# Replacements in a minibinder against the caspase-10 DED domain

The target was the DED domain of human caspase-10.

Target sequence: LFRNLLYELSEGIDSENLKDMIFLLKDSLPKTEMTSLSFLAFLEKQGKIDEDNLTCLEDLCKTVVPKLLRNIEK

Starting binder sequence: PSEVGLILASPRFQRAARELSPRDLRRYRRYHRRFRAGEGETDFGWQLMSVLFDAASETSSPGLHREYIALVNAVALALIRLARRLAAQ

All structures and binding effects described here were computed, not measured.

## T42->L and N73->I

The candidate carrying T42->L and N73->I was predicted to bind far worse than the starting design, which remained the reference. In binder helix 5, N73 had hydrogen-bonded to target S38 and to the backbone of target E33 and T35, while binder T42 only grazed target Y7. The candidate could not be placed reliably on the target. Isoleucine cannot form side-chain hydrogen bonds, so the loss of N73 was the likelier cause, although the replacements were not tested separately.

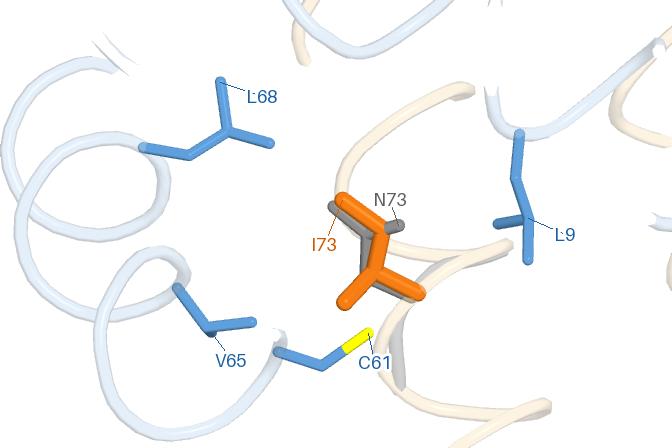
N73->I with the old binder overlaid on the new pose, showing the old side chain in gray, the new one in orange and target L9, C61, V65 and L68 in blue. Throughout, dashed lines are the polar contacts of just the one model drawn; the discussion ignores those that don't recur across predictions.

## R84->Y

The computed verdict on R84->Y was detrimental, and the reference stood. In binder helix 5, R84 had formed a salt bridge with target E11. Tyrosine lay against the same glutamate and hydrogen-bonded to it, but a neutral partner probably could not make up for the lost charge pair. Binder W46 also lost its packing against target Y7.

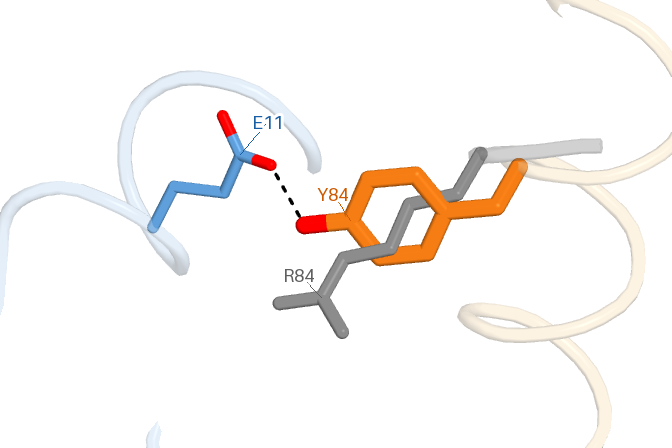
R84->Y beside target E11.

## F35->Y and I69->W

With F35->Y and I69->W, the binder ended up with better predicted binding and became the new reference. Binder position 35, in helix 3, made no lasting target contact with either residue. In helix 5, I69 had rested against target P30 and T32, and tryptophan extended that contact to target M34 and F42, although binder H65 slipped away from target P30. The broader nonpolar coverage of the indole probably accounted for the gain, but this pair alone could not establish that.

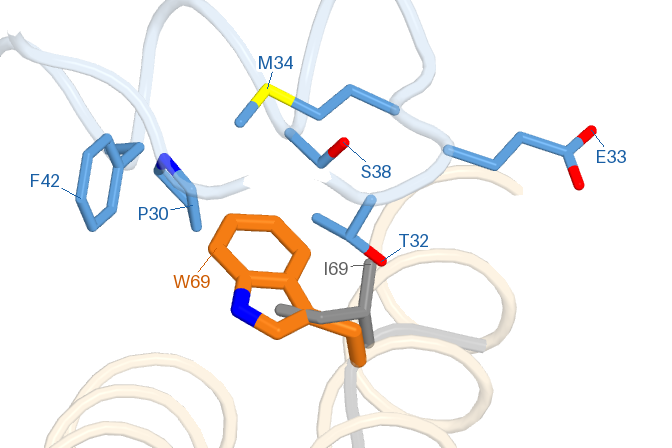
I69->W among target P30, T32, E33, M34, S38 and F42.

## T42->M

When modelled, T42->M performed like the reference and was not retained. Methionine at this helix 4 position settled against target Y7, which threonine had only brushed, and binder I80 also reached that ring. Extra nonpolar contact with the tyrosine apparently offered little by itself.

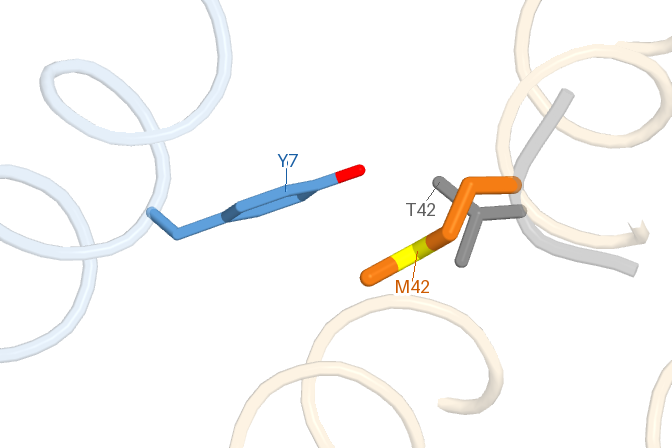
T42->M beside target Y7.

## W69->H

W69->H severely impaired predicted binding and was discarded. Tryptophan had spanned target P30, T32, M34 and F42, whereas the histidine candidate yielded no dependable model of the complex. The smaller, more polar imidazole was presumably a poor match for this largely nonpolar patch, where even the nonaromatic isoleucine had supported a defined interface.

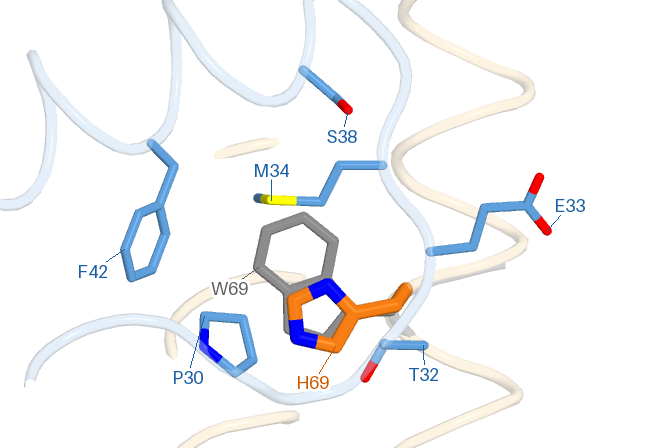
W69->H with target P30, T32, E33, M34, S38 and F42.

## F53->M and H65->Y

The prediction judged F53->M with H65->Y inconsequential, leaving the reference unchanged. In binder helix 4, methionine covered target A41, F42 and K45 just as phenylalanine had, suggesting that the site accepted a flexible hydrophobic side chain in place of a ring. In helix 5, Y65 exchanged the histidine's glancing contacts for a hydrogen bond to the backbone of target K31. Either both replacements mattered little or their effects cancelled.

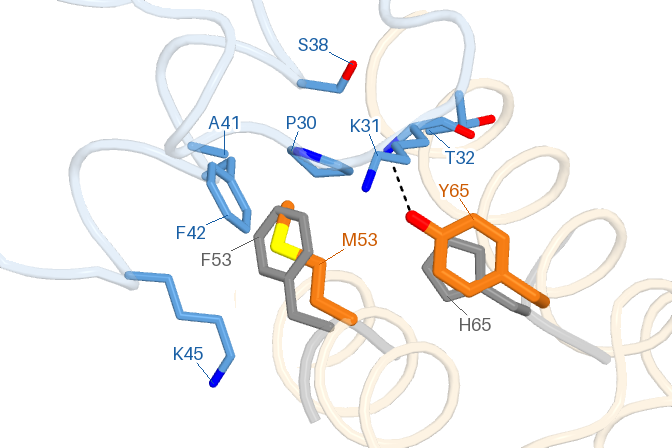
F53->M and H65->Y with target P30, K31, T32, S38, A41, F42 and K45.

## W69->Y

As for W69->Y, the binder was predicted to bind worse, so tryptophan stayed. Tyrosine preserved the contacts with target P30, T32 and M34 but no longer reached target F42. Together with the isoleucine and histidine results, this suggested that the site rewarded a large hydrophobic ring system able to cover the whole patch.

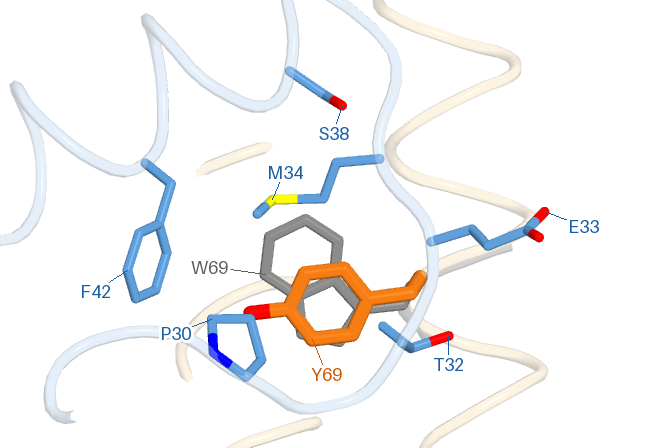
W69->Y with target P30, T32, E33, M34, S38 and F42.

## T42->D and V72->I

The candidate with T42->D and V72->I outperformed the reference in the prediction, and both replacements were carried forward. Where threonine had scarcely met target Y7, aspartate hydrogen-bonded to it and formed a salt bridge with target R3. The neighbouring binder residue D43 also paired with that arginine. Binder position 72 only skimmed target S38 before and after, so the new polar contacts were the more plausible source of the gain, though neither replacement was isolated.

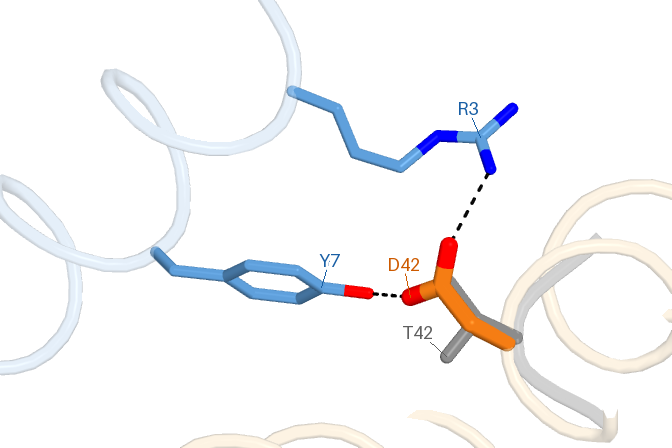
T42->D with target R3 and Y7.

## R36->L

R36->L did not appreciably move predicted binding and was left out. Neither arginine nor leucine at this position in binder helix 3 engaged the target consistently. Elsewhere, binder I80 shifted from target L37 to E11 and binder W46 eased off the ring of target Y7, with no evident net effect.

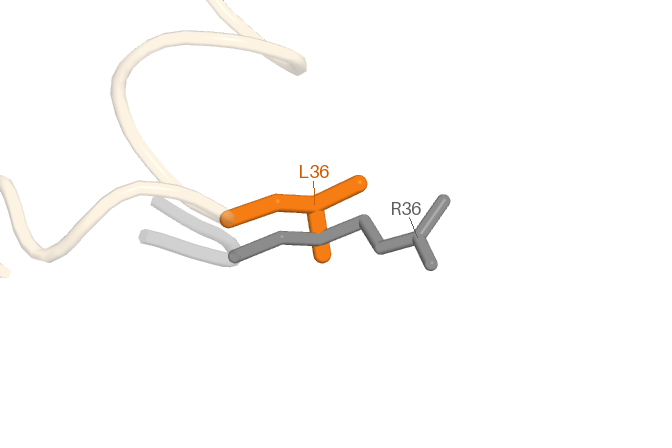
R36->L, with no target residue near enough to be drawn.

## L8->V and D24->N

For L8->V with D24->N, the computed verdict was neutral, and the reference was kept. These binder positions, in helices 1 and 3, had no persistent contact with the target in either design. Shortening one side chain and removing the charge of the other thus left the interface chemistry largely intact.

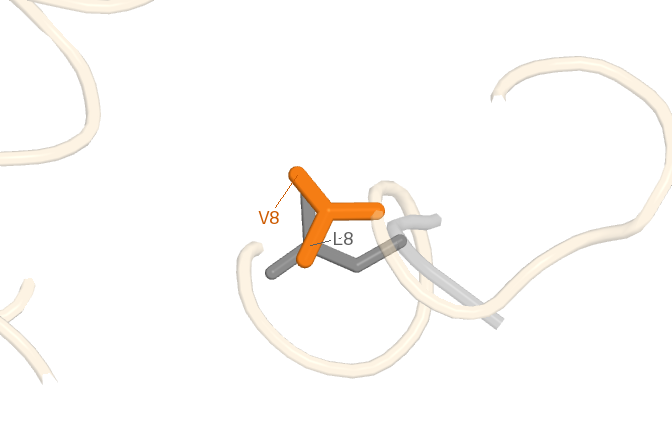
L8->V, with no target residue within drawing range.

## I80->Q

With I80->Q, the binder ended up binding slightly better in the model and became the reference. In helix 5, glutamine kept the contact that isoleucine had made with target L37 and added a hydrogen bond to target S10. Its methylene groups and amide tip seemed suited to this boundary between nonpolar and polar surface. New contacts from binder D42 and L79 to target Y7, and from binder L77 to target T35, may also have contributed.

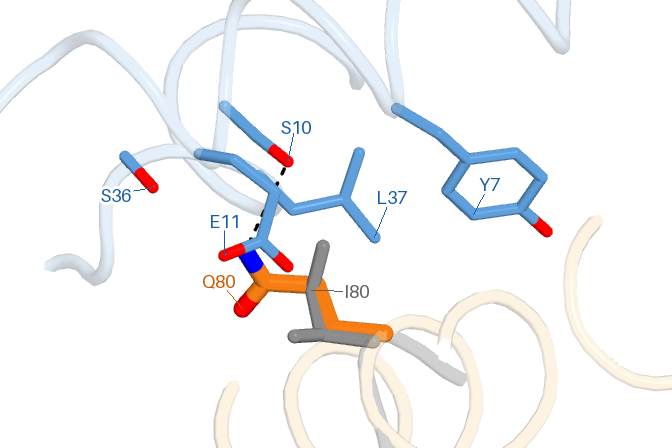
I80->Q among target Y7, S10, E11, S36 and L37.

## S50->E and R84->D

Assessed together, S50->E and R84->D fell short of the reference in predicted binding, and neither was adopted. In binder helix 4, S50 had hydrogen-bonded to target K45, but glutamate hardly touched that lysine despite its complementary charge. Aspartate at binder position 84 replaced the salt bridge to target E11 with a close approach of two negative charges. That repulsion fitted the preference for a positive residue suggested by R84->Y, although either replacement could have contributed.

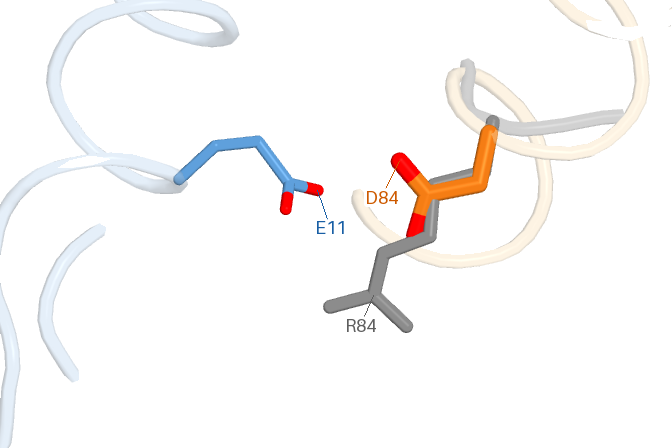
R84->D beside target E11.

## G63->A

G63->A left computed binding essentially where it was and was not carried forward. Neither residue made stable contact with the target from this position in binder helix 5. Alanine generally favors helices more than glycine does, but no benefit was apparent here.

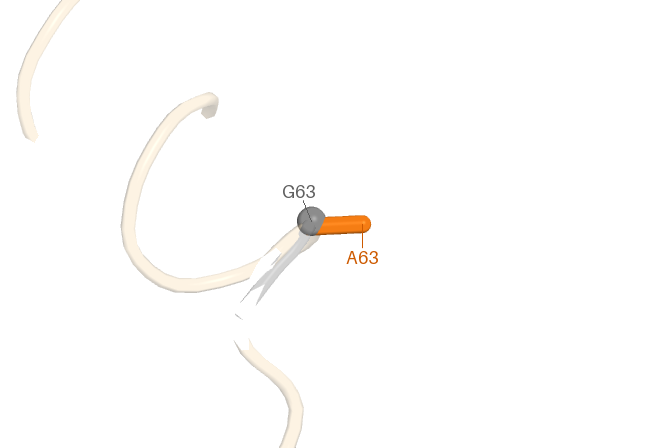
G63->A, with no target residue close enough to appear.

## L79->D and A83->W

The prediction found L79->D with A83->W detrimental, so the reference held. Both original helix 5 residues had leaned on target Y7. Aspartate added a hydrogen bond to that tyrosine, while tryptophan spread across target N4, Y7, E8 and E11 and hydrogen-bonded to the asparagine. However, binder D42 lost its salt bridge to target R3 and its contacts with target Y7. That disruption, perhaps combined with the cost of placing a charge against an aromatic ring, appeared to outweigh the added contacts.

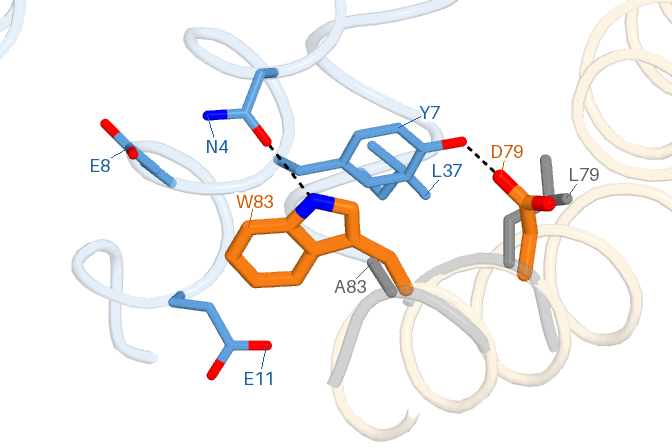
A83->W and L79->D with target N4, Y7, E8, E11 and L37.

## D42->E and S61->D

As for D42->E with S61->D, the binder was expected to bind about as well as before, and the reference did not change. Glutamate reproduced the aspartate's salt bridge to target R3 and its hydrogen bond and packing with target Y7. Binder position 61, in a loop, made no sustained target contact. Alongside the neutral methionine result, this suggested that a carboxylate mattered more than side-chain length at binder position 42.

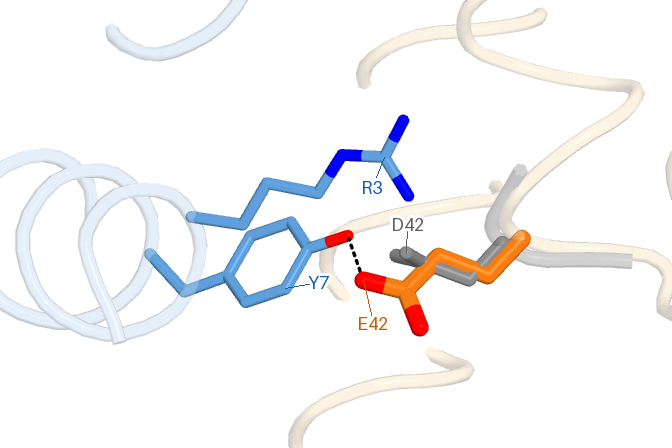
D42->E with target R3 and Y7.

## W46->V and M49->W

When modelled, W46->V with M49->W underperformed the reference by a wide margin and was rejected. In binder helix 4, W46 had nestled among target R3, L6, L37 and A41 and hydrogen-bonded to target Y7, while binder M49 touched target A41. No trustworthy bound arrangement emerged for the candidate. Valine probably left the tryptophan's site underfilled, and the new indole may have crowded the interface, but these effects could not be separated.

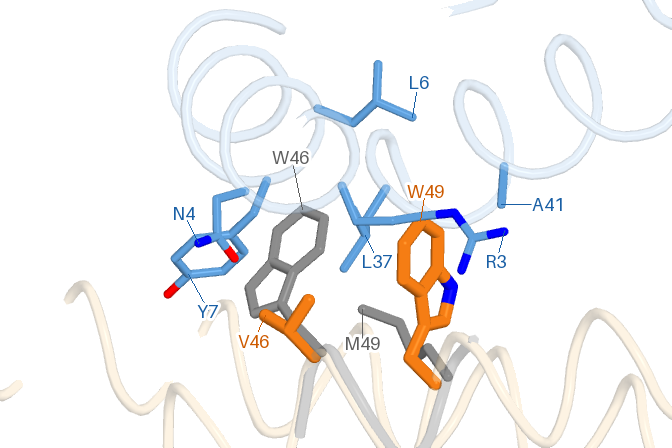
W46->V and M49->W with the old binder overlaid on the new pose, showing target R3, N4, L6, Y7, L37 and A41.

## The combination of F35->Y, T42->D, I69->W, V72->I and I80->Q

The best design overall was the reference established by I80->Q. It was predicted to bind far better than the starting design, and its interface was modelled with confidence.

Final binder sequence: PSEVGLILASPRFQRAARELSPRDLRRYRRYHRRYRAGEGEDDFGWQLMSVLFDAASETSSPGLHREYWALINAVALALQRLARRLAAQ

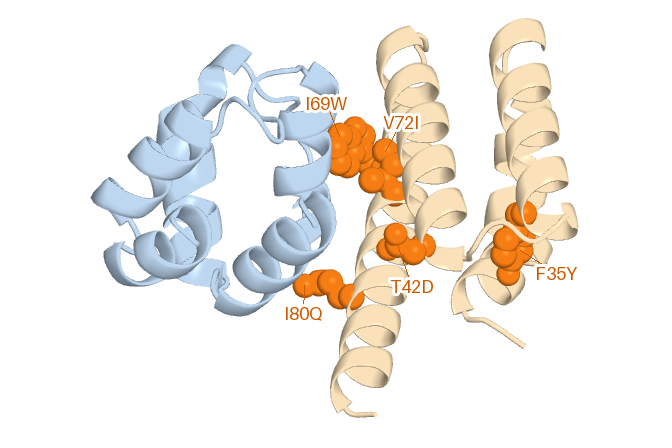
The whole final complex, with the target in pale blue, the binder in pale orange and the side chains that differ from the start as orange spheres.

## What the predictions favored

Binder helices 4 and 5 carried the interface. The predictions favored tryptophan at binder position 69, reaching from target P30 to F42, over tyrosine and especially histidine. They also supported keeping the bulky W46 against target L6 and L37 and the hydrogen-bonding N73 against target S38 and the nearby backbone, although both inferences rested on paired replacements. Binder position 53 appeared to accept either phenylalanine or methionine.

Around this core, the favored binder matched the target's polar groups: an acidic residue at position 42 for target R3 and Y7, arginine at 84 for target E11 and, by a slight margin, glutamine at 80 for target S10. It also retained S50 and D54 as partners for target K45.

The predictions argued against removing the positive charge at binder position 84, and against combining aspartate at 79 with tryptophan at 83, which added contacts at the expense of existing ones. Candidates altered only at positions without target contact offered no predicted advantage.